Interviewer: An arginine in a loop of the target, Cu-Zn superoxide dismutase from Cucurbita, marks the site for this 66-residue helical minibinder.

The target sequence is MVKAVAVLESNQGVKGTVFFNQNGNGPTTVRGNISGLIPGLHGFHVHALGDTTNGCSSTGPHFNPEGKDHGAPDDENRHVGDLGNLVAGDDGTATFSIIDKQISLVGPNSVLGRSIVVHADPDDLGRGQTELSLTTGNAGERIACGVIGLQE

The binder starts as SLEEEIYLIADYIYQFYKDKNPKEAVEEFIKRYPSIVRRILEKYGLSEDEIIELLAKELEEIKLRQ

Structure prediction before any mutation:
């Protein structure tokens, strides 16, 4: 079993920790608790770089090693980093456990050392009206992010 | 649009409740996130029964495409 963790940093009061667990080369469980969110849907993605030298702006695009368009988590045509939306309730908290088949902590497309990013707005899952739907999902500002590091 | 908002919520429900009966999964979401559902009902002039029907139908379609 490989374990990883990202501790979120934010200049907007968003706090949380995201845990990753994977057995062998099976599906990866991505789970966490994030607070300080505006109630509603928030785009949630692995971005290519664990570079937080300019806050979340320096984390690069969605992690997309296969060169595909942006999509929903259950789409065949998606970025590897495309984890869909989190839902924050009235208390501003999103509590989640995602089982994903494309995220991996092993092999050449490992997400270790990359970043997890929470967005201000809903991800349109590649079904929006503009060209940005196929790249960013129109999820807006990157309001919190953390580098994905190994955990014991 | 209503269709877009229904799709996003149904996709979320599929990810977290995919092994449940669609109507049961939708009802659990509404119980957990009543304010999100109420905003949609008010915005589009729908009853709770109508939103349950729309979400359950979309969830069934998402499952069939898998």
């Amino acid at each position: 079993m490989v374990k990883a963790v990202a501790v979120l940093e934010s200049n907007q009061g968003v706090k949380g920790t995201v845990f990753f667990n994977q057995n062998g080369n099976g599906p990866t469980t991505v789970r966490g608790n994030i607070s300080g969110l505006i109630p509603g849907l928030h785009g949630f993605h692995v971005h290519a770089l664990g570079d937080t030298t300019n806050g979340c702006s320096s984390t690069g695009p969605h992690f997309n090693p296969e060169g595909k368009d942006h999509g929903a988590p259950d789409d065949e045509n998606r970025h590897v980093g495309d984890l869909g939306n989190l839902v924050a309730g009235d208390d501003g908290t999103a509590t989640f456990s995602i089982i994903d088949k494309q995220i991996s902590l092993v092999g050449p497309n490992s997400v270790l050392g990359r970043s997890i990013v929470v967005h201000a707005d809903p991800d349109d899952l590649g079904r929006g009206q503009t060209e940005l739907s196929l790249t960013t999902g129109n999820a807006g500002e990157r309001i919190a992010c953390g580098v994905i590091g190994l955990q014991e | 649009s209503l269709e877009e908002e229904i799709y996003l919520i149904a996709d979320y429900i599929y990810q977290f409740y995919k092994d449940k009966n669609p109507k049961e999964a939708v009802e659990e979401f509404i119980k957990r996130y009543p304010s999100i559902v109420r905003r949609i009902l008010e915005k589009y002039g729908l009853s709770e029964d109508e939103i349950i029907e729309l979400l359950a139908k979309e969830l069934e379609e998402i499952k069939l495409r898998q």

How do they meet?

Designer: The binder's first helix runs from that arginine, Arg127, past the target's Leu125 and Asp74 to the strands carrying Val87 and Ile98. Every structure and binding outcome here is a computed prediction, not a measurement. Each variant is compared with the parent sequence, the best design so far.

Interviewer: Assume Glu4Asp is introduced in the binder's first helix. Is binding predicted to drop?

Designer: No, it's predicted to stay level. Glu4 only grazes the target's Arg127 and Gln129, so the shorter aspartate, which makes no lasting contact, probably has little to lose. The parent sequence stays.

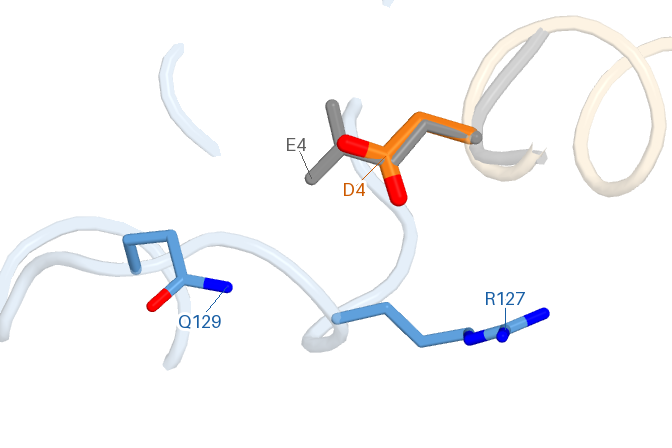
Glu4Asp near the target's Arg127 and Gln129, with the old side chain gray, the new one orange and target residues blue. In every panel, a dashed line is a polar contact in that particular model; some don't hold up in repeat predictions, and the text doesn't count them.

Interviewer: Does the Arg32Glu variant, edited in the second helix, gain or lose affinity?

Designer: It loses predicted affinity and is dropped. Arg32 brushes the target's Thr95, while glutamate holds no contact. The charge reverses, but so faint a contact doesn't explain the loss.

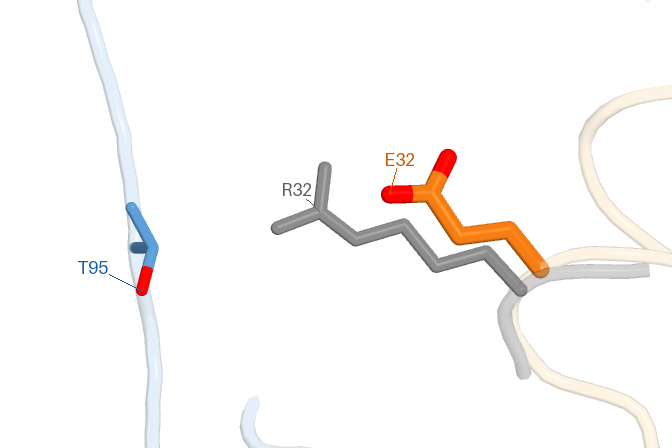
Arg32Glu beside the target's Thr95.

Interviewer: Would Arg32Ser damage the interface?

Designer: Yes, predicted binding suffers badly, and the variant cannot be placed on the target with confidence. Neutral serine fares worse than glutamate, so charge reversal can't be the whole story. Arginine stays, perhaps supporting the binder's own structure.

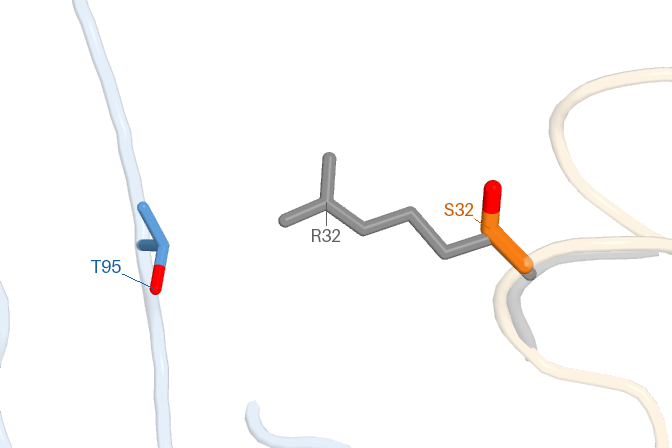
Arg32Ser laid onto the parent's pose, near the target's Thr95.

Interviewer: Do Glu4Leu and Phe16Asn together, both in the first helix, improve complementarity?

Designer: Yes, predicted binding improves, and both enter the parent sequence. Leu4 rests against the target's Arg127, whose hydrocarbon stem can suit a nonpolar neighbor. Asn16 only skims the target's Phe96, Ser97 and Ile98, where phenylalanine packed, while the binder's Phe29 gains contact with Val87. Neither edit can be credited alone.

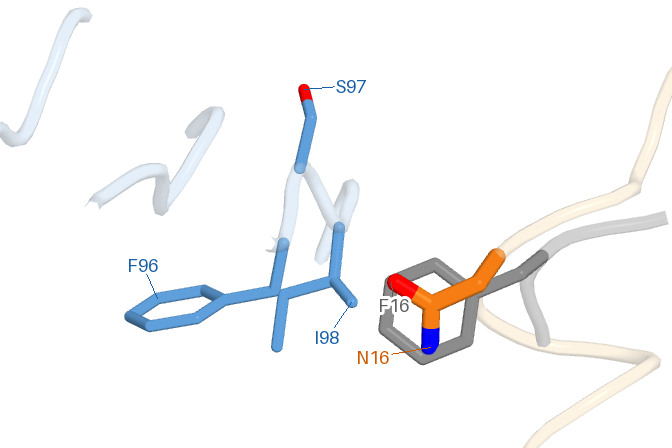
Phe16Asn beside the target's Phe96, Ser97 and Ile98.

Interviewer: Suppose that helix takes Asp11Leu. Is binding predicted to fall?

Designer: Yes, it's predicted to fall, so aspartate stays. Asp11 lies against the target's Leu125, close to the like charge of Asp74. Leucine removes that repulsion but packs against Pro73 and Asp74 instead. The binder's Tyr12, Tyr14 and Gln15 lose their respective contacts with Leu86, Asp74 and Pro73, suggesting that the helix sits differently.

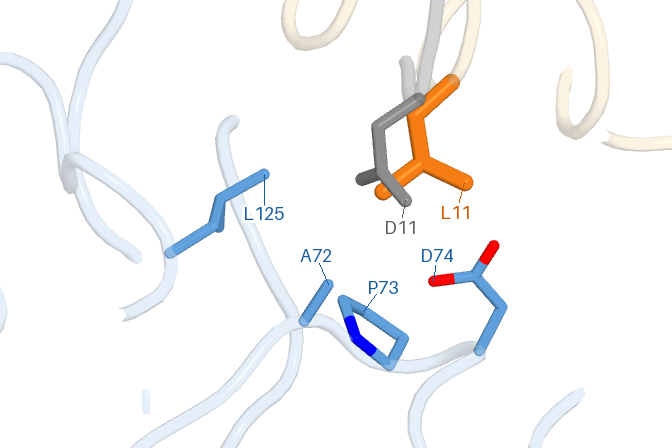
Asp11Leu among the target's Ala72, Pro73, Asp74 and Leu125.

Interviewer: Does affinity rise or fall with Tyr7Glu in the first helix plus Ser35Ala in the third?

Designer: Predicted affinity falls, and neither is kept. Tyr7 covers the target's Ala72, Leu125 and Arg127 and hydrogen-bonds to the arginine. Glutamate forms a salt bridge with Arg127 but gives up the other packing. Alanine, lacking a hydroxyl, loses Ser35's hydrogen bond to the target's Asp90. Either loss could outweigh the salt bridge.

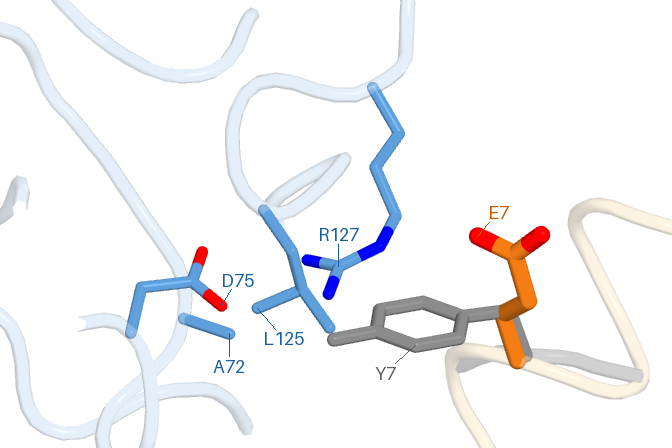
Tyr7Glu with the target's Ala72, Asp75, Leu125 and Arg127.

Interviewer: Does Gln66Asn, at the binder's C-terminus, harm the interface?

Designer: No, binding is expected to hold. Gln66 has no stable contact in this parent sequence. Asparagine reaches the target's Asp74, and the binder's Asp11 is no longer close to that charge, yet no advantage follows. Glutamine stays.

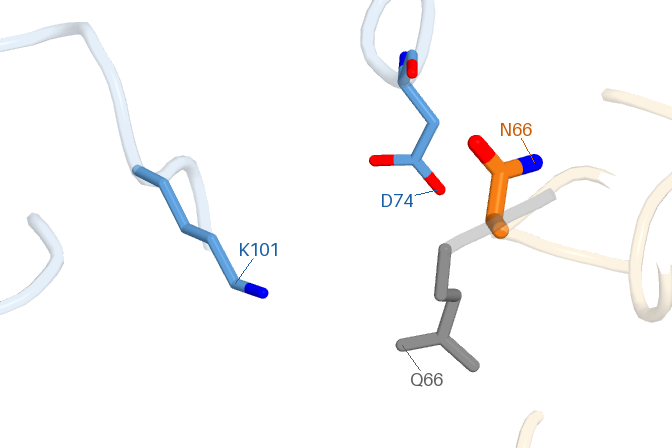
Gln66Asn near the target's Asp74 and Lys101.

Interviewer: Does Phe29Tyr, in the second helix, improve the fit?

Designer: No, predicted binding worsens. Phe29 packs against the target's Val87, whereas tyrosine only grazes Val87 and Leu41. The added hydroxyl probably suits these nonpolar neighbors poorly, and phenylalanine remains.

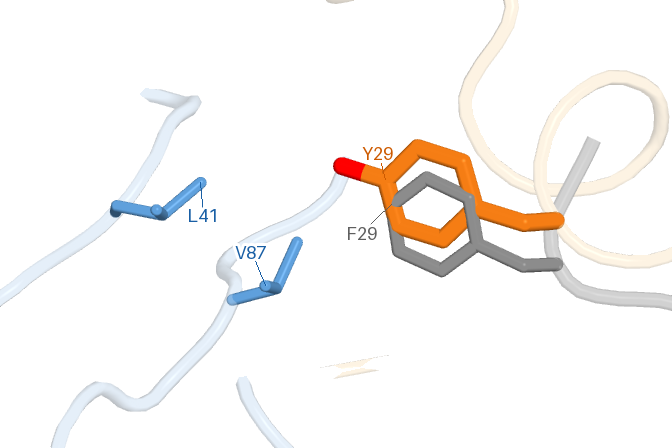
Phe29Tyr near the target's Leu41 and Val87.

Interviewer: Assume Lys18Arg goes into the loop after the first helix. Is binding predicted to weaken?

Designer: No, it's predicted to strengthen, and the edit is carried forward. Lysine hardly reaches the target's Ile99, but arginine hydrogen-bonds to its backbone. The longer reach and broad guanidinium group plausibly suit an exposed backbone carbonyl.

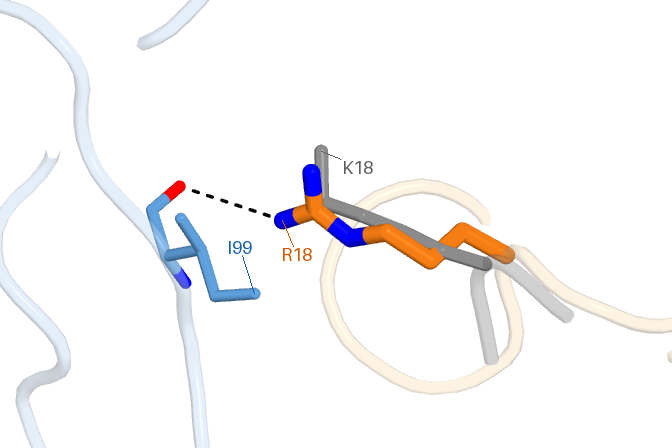
Lys18Arg beside the target's Ile99.

Interviewer: Does Leu8Met, in the first helix, gain or lose affinity?

Designer: It gains predicted affinity and joins the parent sequence. Both side chains touch the target's Asp124 and Leu125, but methionine meets Pro122 where leucine met Leu41. The binder's Leu4 also picks up Asp124. A flexible, unbranched chain may settle better against this loop.

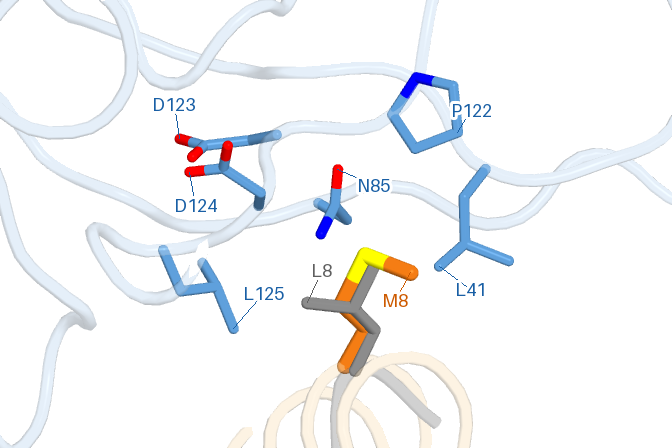
Leu8Met among the target's Leu41, Asn85, Pro122, Asp123, Asp124 and Leu125.

Interviewer: Would Tyr12Trp with Tyr14Gln, in the same helix, damage the interface?

Designer: No, the pair likely benefits binding in the model, and both are kept. Trp12 lies on the target's Leu86 and Val87 as tyrosine did, with a larger ring that may cover them better. Gln14 brushes Asp74, where Tyr14 had no lasting contact, and the binder's Asn16 now packs against Phe96. The edits' contributions can't be separated.

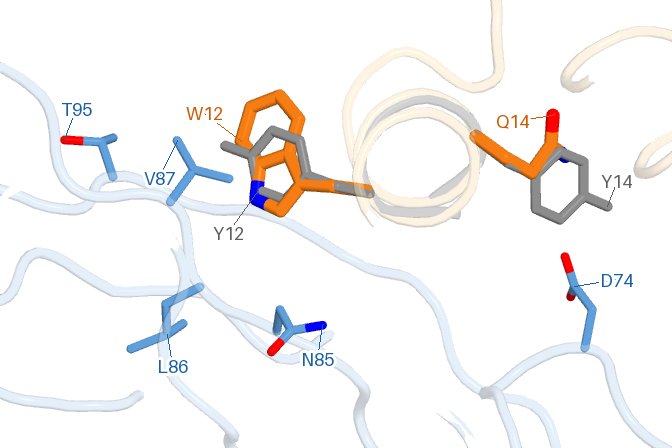
Tyr12Trp and Tyr14Gln with the target's Asp74, Asn85, Leu86, Val87 and Thr95.

Interviewer: Does Gln66Asn improve complementarity in this parent sequence?

Designer: No, predicted binding is essentially unchanged. Asparagine again meets the target's Asp74 where glutamine has no steady partner. A contact from a presumably mobile chain end may be worth little, and it isn't adopted.

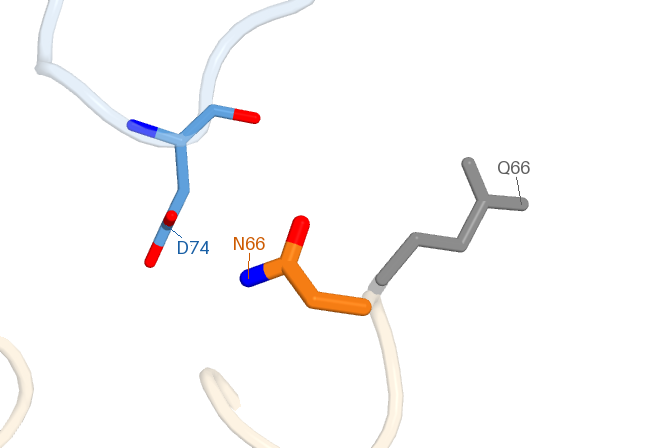
Gln66Asn beside the target's Asp74.

Interviewer: Suppose two loop edits, Lys20Leu and Tyr33Phe, come together. Is binding predicted to drop?

Designer: No, it's predicted to stay about level, so neither is kept. Neither lysine nor leucine at position 20 engages the target. Phe33 keeps tyrosine's packing against the target's Val87 and Gly89, although the binder's Phe29 loses Val87.

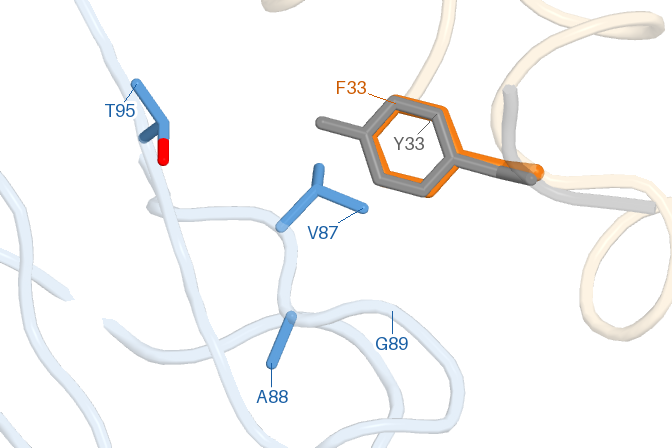
Tyr33Phe with the target's Val87, Ala88, Gly89 and Thr95.

Interviewer: Does Arg38Lys, in the third helix, gain or lose affinity?

Designer: Neither; predicted affinity is conserved. Both side chains are positive and neither holds a target contact, which probably accounts for it. Arginine stays.

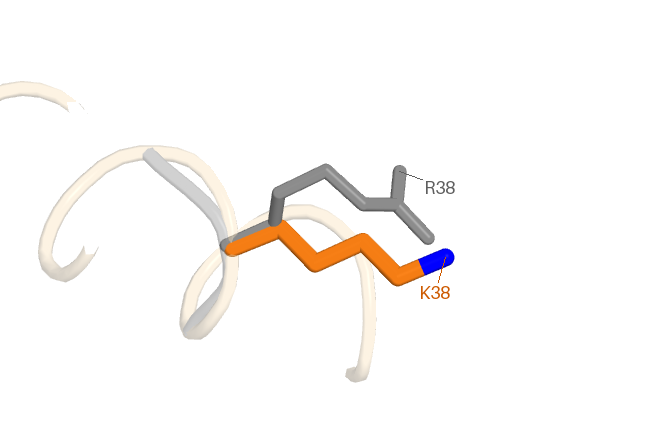
Arg38Lys, with no target residue near enough to draw.

Interviewer: Does Leu4Tyr, in the first helix, hurt the interface?

Designer: Yes, predicted binding suffers, so leucine remains. Leu4 touches both Asp124 and Arg127 on the target, while tyrosine keeps only Asp124. The rigid ring may fit poorly beside the arginine.

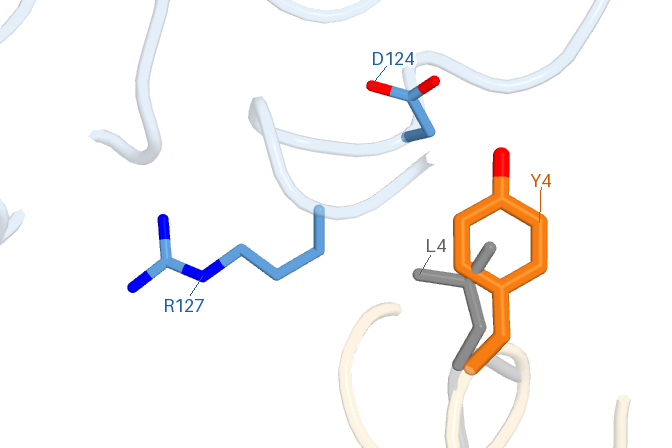
Leu4Tyr near the target's Asp124 and Arg127.

Interviewer: Does Tyr33Phe alone improve the fit?

Designer: No, predicted binding hardly changes, and tyrosine stays. Either ring lies against the target's Val87 and Gly89, suggesting the hydroxyl is dispensable. The binder's Arg32 gains a hydrogen bond to the backbone of Thr95, without evident benefit.

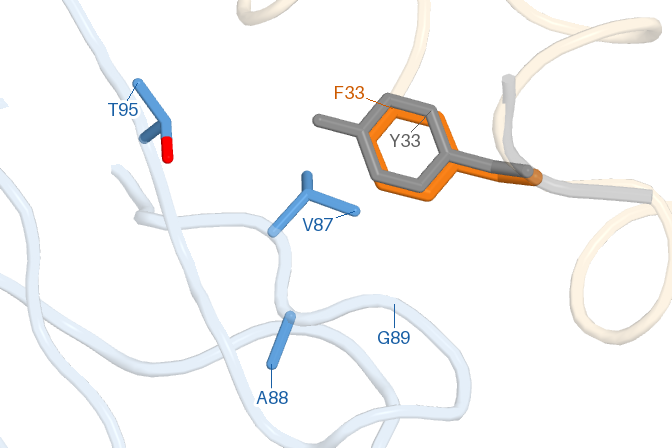
Tyr33Phe beside the target's Val87, Ala88, Gly89 and Thr95.

Interviewer: Which design is best overall?

Designer: The one carrying Glu4Leu, Leu8Met, Tyr12Trp, Tyr14Gln, Phe16Asn and Lys18Arg. It is predicted to bind far better than the start, with a confidently modeled interface.

Its sequence is SLELEIYMIADWIQQNYRDKNPKEAVEEFIKRYPSIVRRILEKYGLSEDEIIELLAKELEEIKLRQ

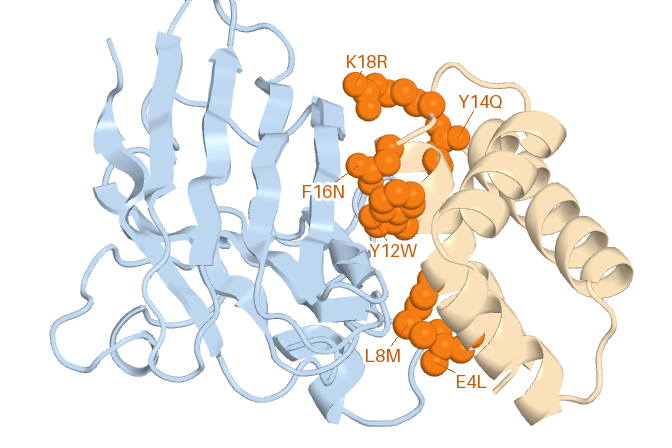
The whole final complex, target pale blue and binder pale orange, with side chains that differ from the start as orange spheres.

Interviewer: What does this target want from a binder?

Designer: The predictions favor close packing along the first helix. At the target's loop from Pro122 to Arg127, that means leucine at binder position 4, a hydrogen-bonding tyrosine at 7 and flexible methionine at 8, which also reaches Leu41 in the final model. Around the target's Val87, they favor aromatics: Trp12, Phe29, and tyrosine or phenylalanine at 33, with the binder's Ile36 nearby on Gly40.

Polar groups complete the modeled interface. The binder's Asn16 and Arg18 both end up hydrogen-bonded to the backbone of the target's Ser97, with Arg18 lying against Ile98 and Ile99. The binder's Gln15 bonds to Asp74, and its Ser35 to Asp90. Only some of these preferences are isolated by single edits.

The predictions argue against tyrosine at 4 or 29, glutamate or serine at 32, and Tyr7Glu combined with Ser35Ala. They also favor keeping Asp11 over leucine, despite its like-charged neighbor, and show nothing to gain from conservative swaps at 38 or 66.